# Mutating a nanobody against a GNAT family N-acetyltransferase

The target is a GNAT family N-acetyltransferase from Actinomycetes, or possibly one domain of it.

Target sequence: MDIDRVAELRRWEEAGAVWRVVGRTATSVTISLLSCDGGEQVGLFTSADPRVLDFLGDRVTSEE

Starting nanobody: EVQLQESGGGLVQAGGSLRLSCAASGSTSGIDLMGWYRQAPGKQREVVAVITTSGSAAYVDSVKGRFTISRDNAKNTVYLQMNSLKPEDTAVYYCNVQIKTDGWYSEWGKGTLVTVSS

A model of the two together, with the target as the first chain:
Amino acid sequence: MDIDRVAELRRWEEAGAVWRVVGRTATSVTISLLSCDGGEQVGLFTSADPRVLDFLGDRVTSEE
Amino acid sequence: EVQLQESGGGLVQAGGSLRLSCAASGSTSGIDLMGWYRQAPGKQREVVAVITTSGSAAYVDSVKGRFTISRDNAKNTVYLQMNSLKPEDTAVYYCNVQIKTDGWYSEWGKGTLVTVSS
């Protein structure tokens, strides 16, 4: 199944949960998905999708 | 501010094990996510494993089941136990910490070389 990572990140933010950029190259990012308090990692993924890169912009965390 | 010192790298034969350590010193109260990264010759640095203050770990698929990240918050030290090593694990391994103070920033170690011979 294909995963829409922008939708996932948006839902994560809207639920009050945290994402963090843990790796970035010119063409890809690696994101850690964390619980609301930042204490539990529930996902880690790498994406080269330009839509993910555009969604993130300069941010390194959903907490700004 | 925060200084990182890695140790434990070296030469090991395929199938072997190594344990890396990285101790953080300085202004350590804001340390949050800790992790290990690696860079093989001719490649970009990639994440290997990251761990939260509560001990919740995540791994890249290529090392799941073989590597274990852990941390000792009292010592501000993060570890990487590397088992069943393969030649493709050969890289310089870097410690990284993400630090929250007024904003977010990160610090990197100088790296420790791991060479896995076949």
């Amino acid at each position: 199944m294909d995963i829409d990572r922008v939708a996932e990140l948006r839902r994560w933010e809207e639920a009050g949960a945290v994402w963090r950029v843990v790796g970035r190259t010119a063409t890809s990012v690696t994101i850690s998905l964390l619980s609301c308090d930042g204490g539990e990692q529930v996902g880690l993924f790498t994406s080269a999708d330009p839509r993910v890169l555009d969604f993130l912009g300069d941010r390194v965390t959903s907490e700004e | 501010e925060v200084q990182l010192q890695e140790s434990g790298g070296g030469l090991v034969q395929a199938g072997g094990s190594l344990r890396l350590s990285c101790a953080a010193s300085g202004s350590t109260s804001g340390i949050d996510l800790m992790g290990w990264y690696r860079q093989a010759p001719g490649k970009q640095r990639e994440v290997v494993a990251v761990i939260t203050t509560s001990g919740s770990a995540a791994y890249v698929d290529s090392v799941k089941g073989r590597f274990t990240i852990s941390r000792d918050n009292a010592k501000n030290t993060v570890y990487l136990q590397m088992n069943s090593l393969k030649p493709e694990d050969t890289a310089v391994y870097y410690c990284n910490v993400q630090i929250k103070t007024d904003g977010w920033y990160s610090e990197w170690g100088k790296g420790t070389l791991v060479t896995v011979s076949s």

Every structure and binding effect described here is a computer prediction, not a measurement.

## Variant 1

What does A57R, in the binder's CDR2, do?

Result: It is predicted to diminish binding. A57 only grazes target Q41, and with arginine the binder cannot be placed reliably, so the contacts leave the loss unexplained.

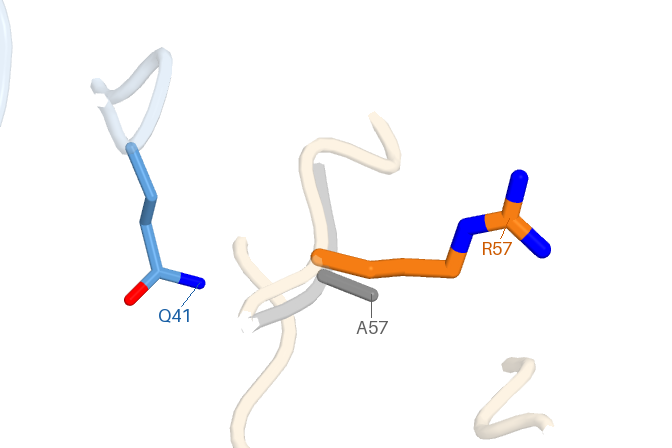
A57R near target Q41, with the old side chain gray, the new one orange and the target blue. Dashes in these pictures mark polar contacts in a single prediction; the text counts only contacts that most of the models share.

## Variant 2

How does S54G, also in CDR2, fare?

Result: Predicted binding is about unchanged, and the parent sequence stays. Binder positions 52 and 54 lose their hydrogen bonds to the backbone of target G39. New packing, of binder V47 and W104 against target L44 and V60 respectively, may compensate.

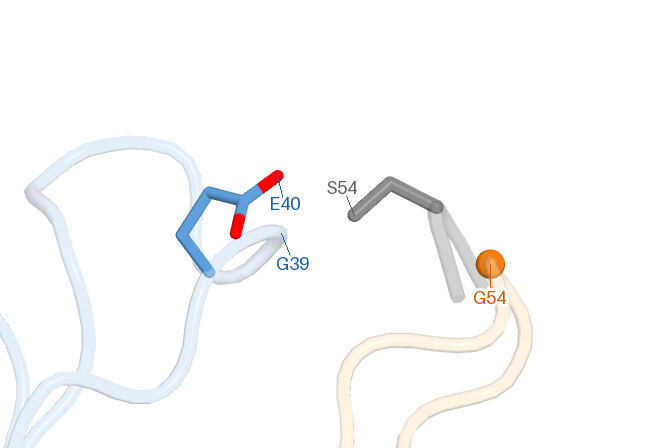
S54G beside target G39 and E40.

## Variant 3

What if T52D puts an acid in CDR2?

Result: The variant is less likely to bind, by the model. Threonine rests against target G39 and Q41, while aspartate yields no dependable pose. A charge may be costly to bury here.

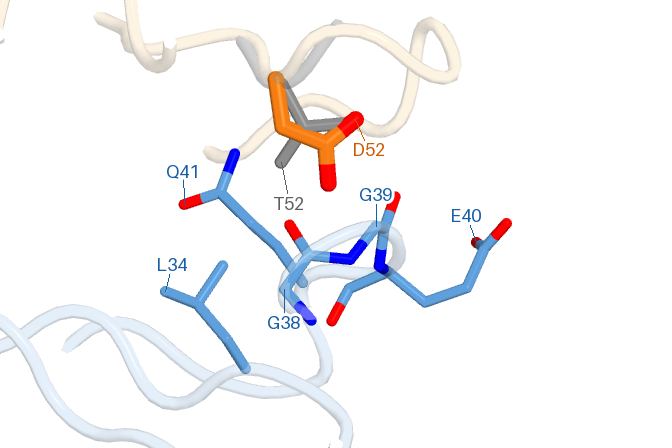
T52D laid onto the parent's pose, with target L34, G39 and Q41.

## Variant 4

What do T52N, S54Y and Y59D do together?

Result: They bring a predicted loss. In the parent, T52 and S54 hydrogen-bond to target G39, and Y59 brushes target L44. The variant's placement is uncertain, and no single mutation can be blamed.

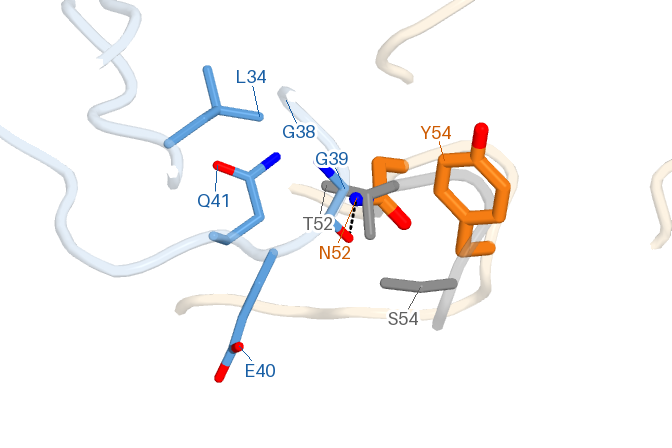
T52N and S54Y near target G39, E40 and Q41.

## Variant 5

How does CDR3 respond to Q98D?

Result: The mutation is predicted to diminish binding. Glutamine hydrogen-bonds to the backbone of target V21. Aspartate, shorter and unable to donate such a bond, may fail to replace it, though no reliable pose confirms this.

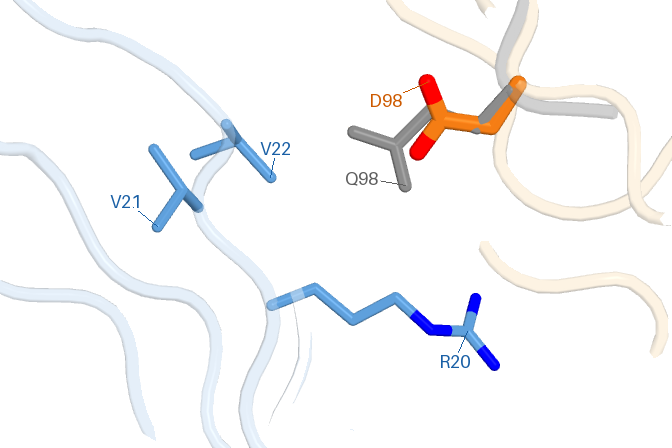
Q98D laid onto the parent's pose, with target R20, V21 and V22.

## Variant 6

What follows from combining S54H, D102G and S106Q?

Result: A predicted gain makes this the new parent sequence. H54 lies against target G39 without serine's hydrogen bond, and CDR3 positions 102 and 106 make no lasting contact before or after. The contacts neither explain the gain nor single out a mutation.

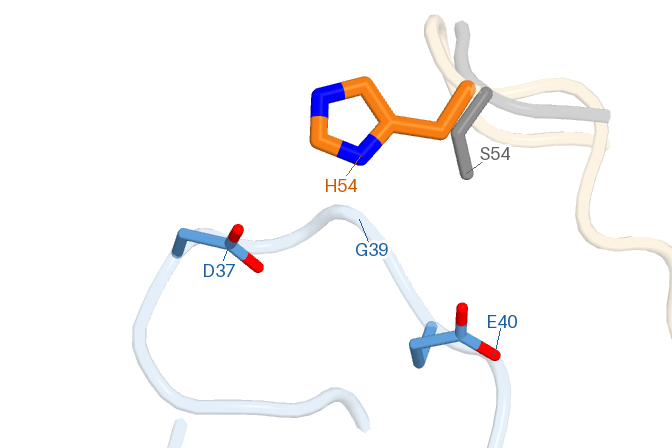
S54H near target D37, G39 and E40.

## Variant 7

What happens when T52L introduces a larger, nonpolar side chain?

Result: The variant is about as likely to bind, by the model, and is not kept. The binder shifts, and leucine gives up target G39 but still packs against target Q41, suggesting that this packing matters more than threonine's hydrogen bond.

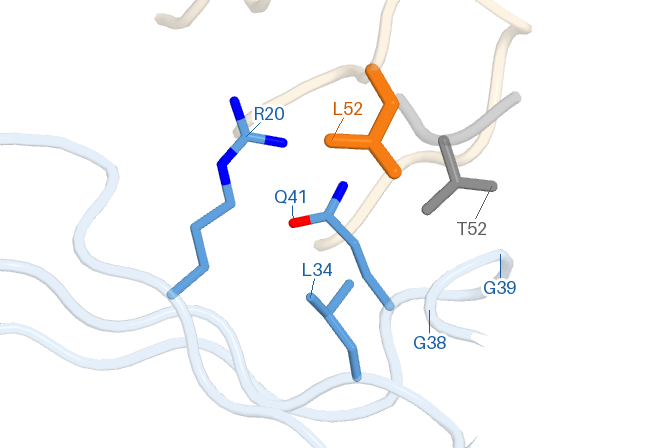
T52L with target L34, G39 and Q41.

## Variant 8

And T52K, with its positive charge?

Result: The predicted loss is large. Threonine's contacts with target G39 and Q41 give way to an uncertain pose. Taken with T52D, this suggests that neither charge suits the site.

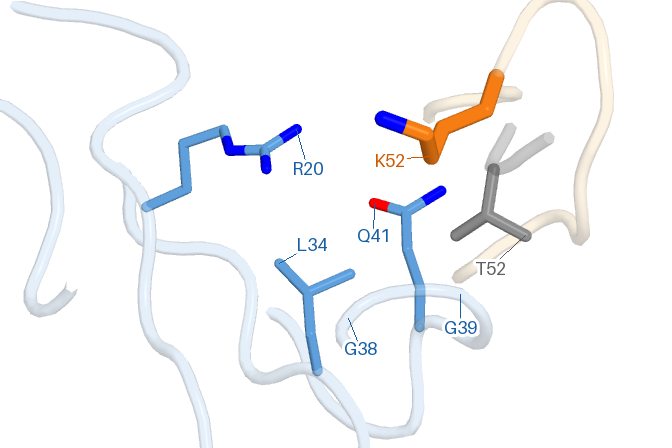
T52K with target R20, G39 and Q41.

## Variant 9

What does an aromatic ring do in CDR2, as S56Y?

Result: It is predicted to diminish binding sharply. Serine fits against target E40 and Q41 and hydrogen-bonds to the latter's backbone. Tyrosine gives no trustworthy pose, perhaps because its hydroxyl sits too far out to do the same.

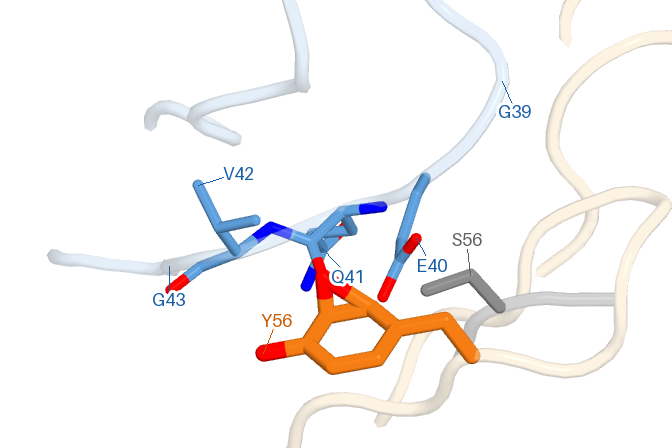
S56Y beside target E40, Q41 and V42.

## Variant 10

How does L33D, in CDR1, change things?

Result: It is predicted to boost binding and joins the parent sequence. Leucine only skims the target, whereas aspartate forms a salt bridge with target R20 and packs against target V22. The pose shifts and binder D32 loses its own bridge, so position 33 may be the better place from which to meet that arginine.

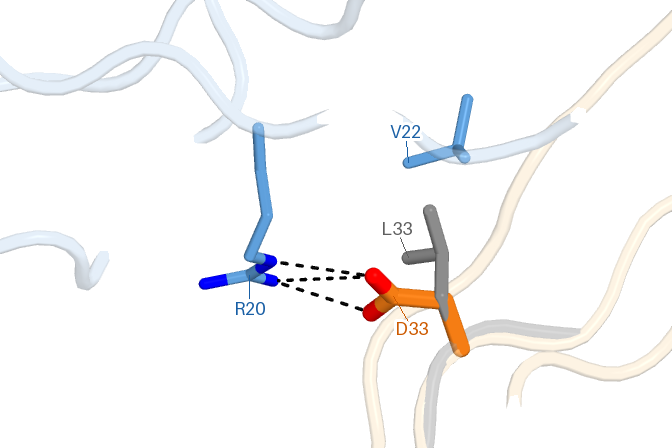
L33D with target R20 and V22, the old binder laid onto the new pose.

## Variant 11

What is the effect of S56A?

Result: The variant is far less likely to bind, by the model, and has no reliable pose. Serine hydrogen-bonds to target Q41 through both backbone and side chain. Alanine is similarly small, so the missing hydroxyl is the probable cause.

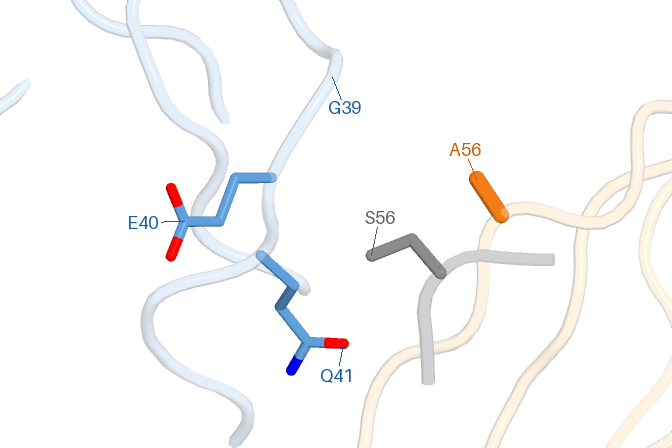
S56A beside target G39, E40 and Q41.

## Variant 12

What if T52G removes that position's side chain?

Result: A large predicted loss follows. T52 now packs only against target Q41, and with glycine the binder's placement is unclear. Lost packing or a looser loop could be responsible.

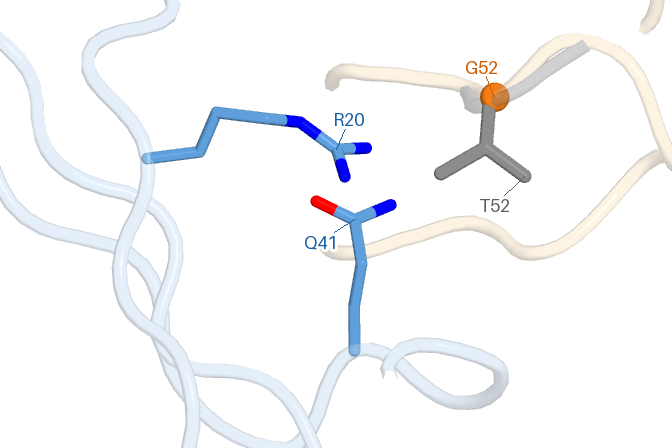
T52G laid onto the parent's pose, with target R20 and Q41.

## Variant 13

How do T52V, S56D and Y59N fare as a set?

Result: They are predicted to diminish binding greatly. V52 only brushes target Q41, and N59, like tyrosine, hardly meets target L44. D56 gains a backbone bond with target G39 but lacks serine's side-chain bond to target Q41. That echoes S56A, although the three effects cannot be separated.

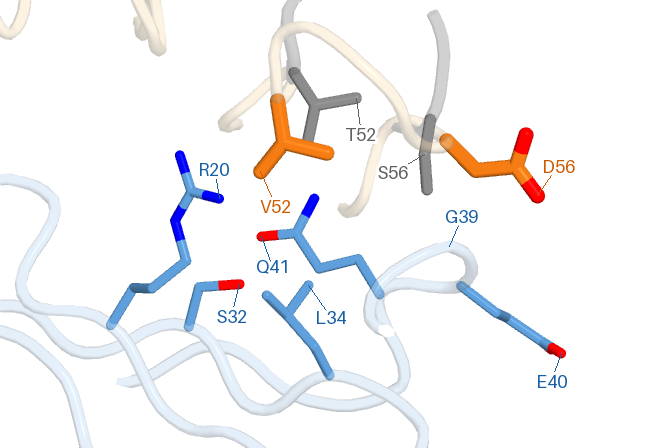
S56D and T52V with target L34, G39 and Q41.

## Variant 14

What does T52D do in the current parent sequence?

Result: This time the predicted loss is large. Threonine's packing against target Q41 again gives way to no dependable pose, consistent with a site that disfavors charge.

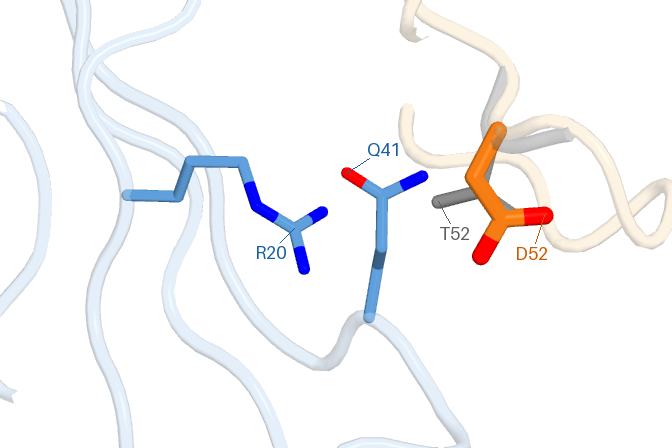
T52D near target R20 and Q41.

## Variant 15

What comes of W104I in CDR3?

Result: By the model, the variant is much less likely to bind. Isoleucine still touches target V60, while binder D33 leaves target V22 and binder Y37 gains a hydrogen bond to target T30. These changes hardly account for the drop, but tryptophan's broad surface may matter.

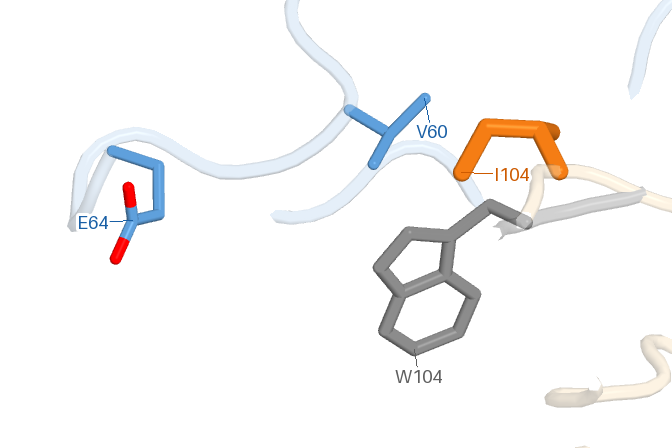
W104I with target V60 and E64.

## Variant 16

What if D33L and H54S restore two starting residues, alongside Q106T?

Result: The combination is a predicted loss. The pose shifts, binder D32 takes back the salt bridge to target R20, and S54 regains its bond to target G39. Q106, which by now hydrogen-bonds to the backbone of target R24, gives way to a threonine with no stable contact. The loss fits the L33D result but cannot be assigned to one mutation.

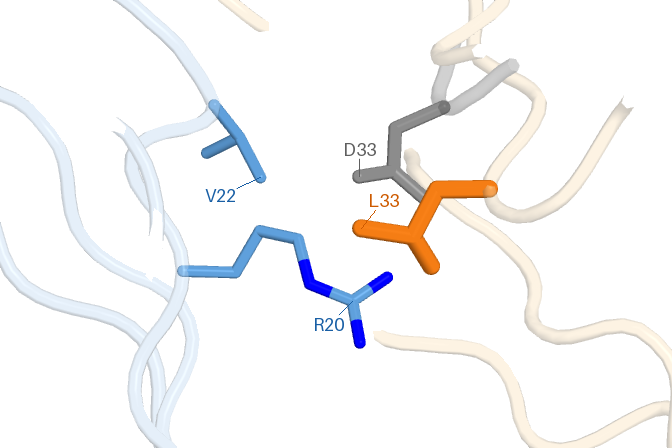
D33L beside target R20 and V22.

## Variant 17

How does Q98T compare with its parent?

Result: It is more likely to bind, by the model, and becomes the parent sequence. Threonine drops glutamine's hydrogen bond to the backbone of target V22 but keeps the packing there. Binder W104 now lies against target V21 and bonds to its backbone, so a compact, neutral neighbor may make room for the ring.

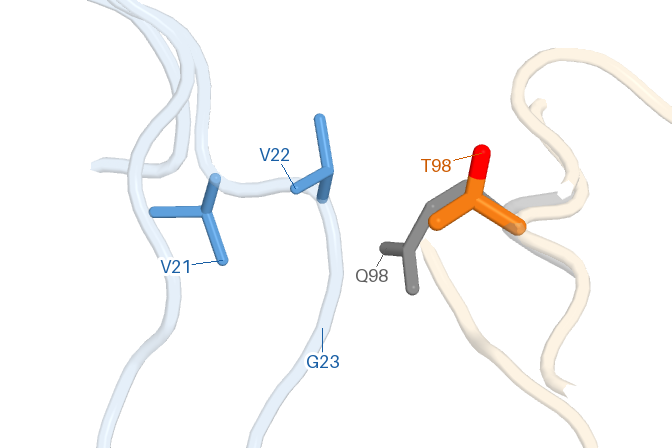
Q98T with target V21, V22 and G23.

## Variant 18

What happens when D33Q exchanges the acid for an amide?

Result: The mutation is predicted to diminish binding severely. Glutamine still meets target V22 but forms no salt bridge with target R20, and binder V50 loses its contact with target V22. The negative charge appears to be what counts.

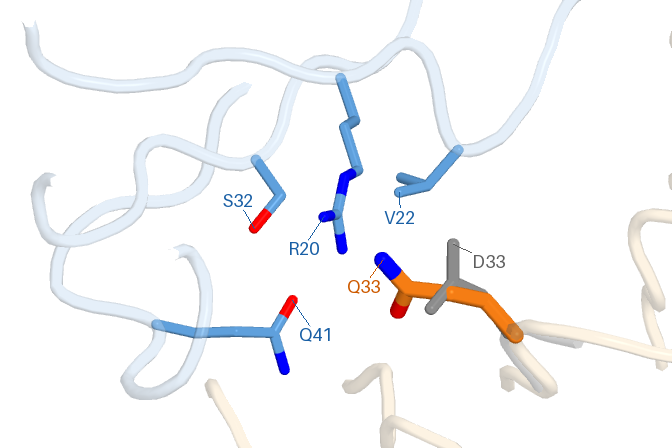
D33Q with target R20, V22 and Q41.

## Variant 19

And D33G?

Result: Glycine brings a large predicted loss. Both the bridge to target R20 and the packing against target V22 vanish. Binder Y37, R45 and V47 also each lose a contact, suggesting that D33 helps to seat the framework.

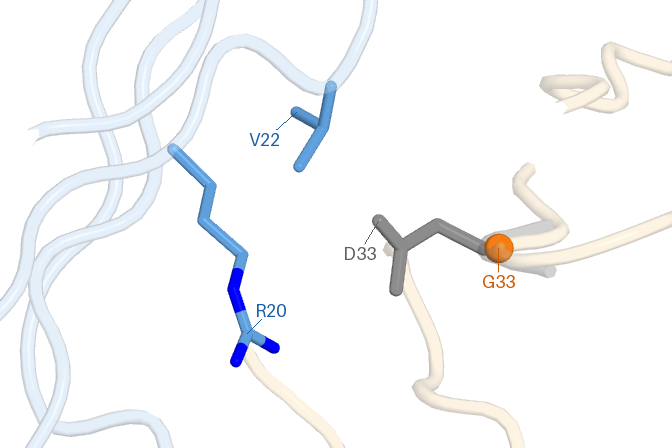
D33G beside target R20 and V22.

## What this target wants

The best design is variant 17, carrying L33D, S54H, Q98T, D102G and S106Q. By the model, it is far more likely to bind than the starting nanobody, and its interface is confidently predicted.

Final sequence: EVQLQESGGGLVQAGGSLRLSCAASGSTSGIDDMGWYRQAPGKQREVVAVITTHGSAAYVDSVKGRFTISRDNAKNTVYLQMNSLKPEDTAVYYCNVTIKTGGWYQEWGKGTLVTVSS

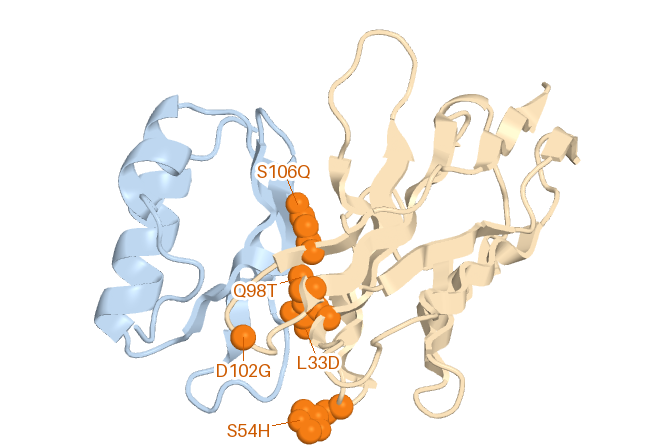
The final complex, with the target pale blue, the binder pale orange and the mutated side chains as orange spheres.

The predictions favor a binder that covers the target strand running from R20 to T25. Aspartate at binder position 33 pairs with target R20, and a compact threonine at 98 rests against target V22. Binder Y37, W104, Q106 and W108 hydrogen-bond to that strand's backbone, while binder R45 packs against target T25.

Around target Q41, they favor serine's short hydroxyl at binder position 56 and an uncharged packing residue at 52, either threonine or, in an earlier parent, leucine. The binder's nonpolar V47, V50 and A58 cover target L44, though none is varied here. Binder position 54 seems tolerant.

The predictions disfavor losing the acid at binder position 33, placing a charge or glycine at 52, replacing S56, or shrinking W104 to isoleucine. They also count against arginine at 57 and aspartate at 98.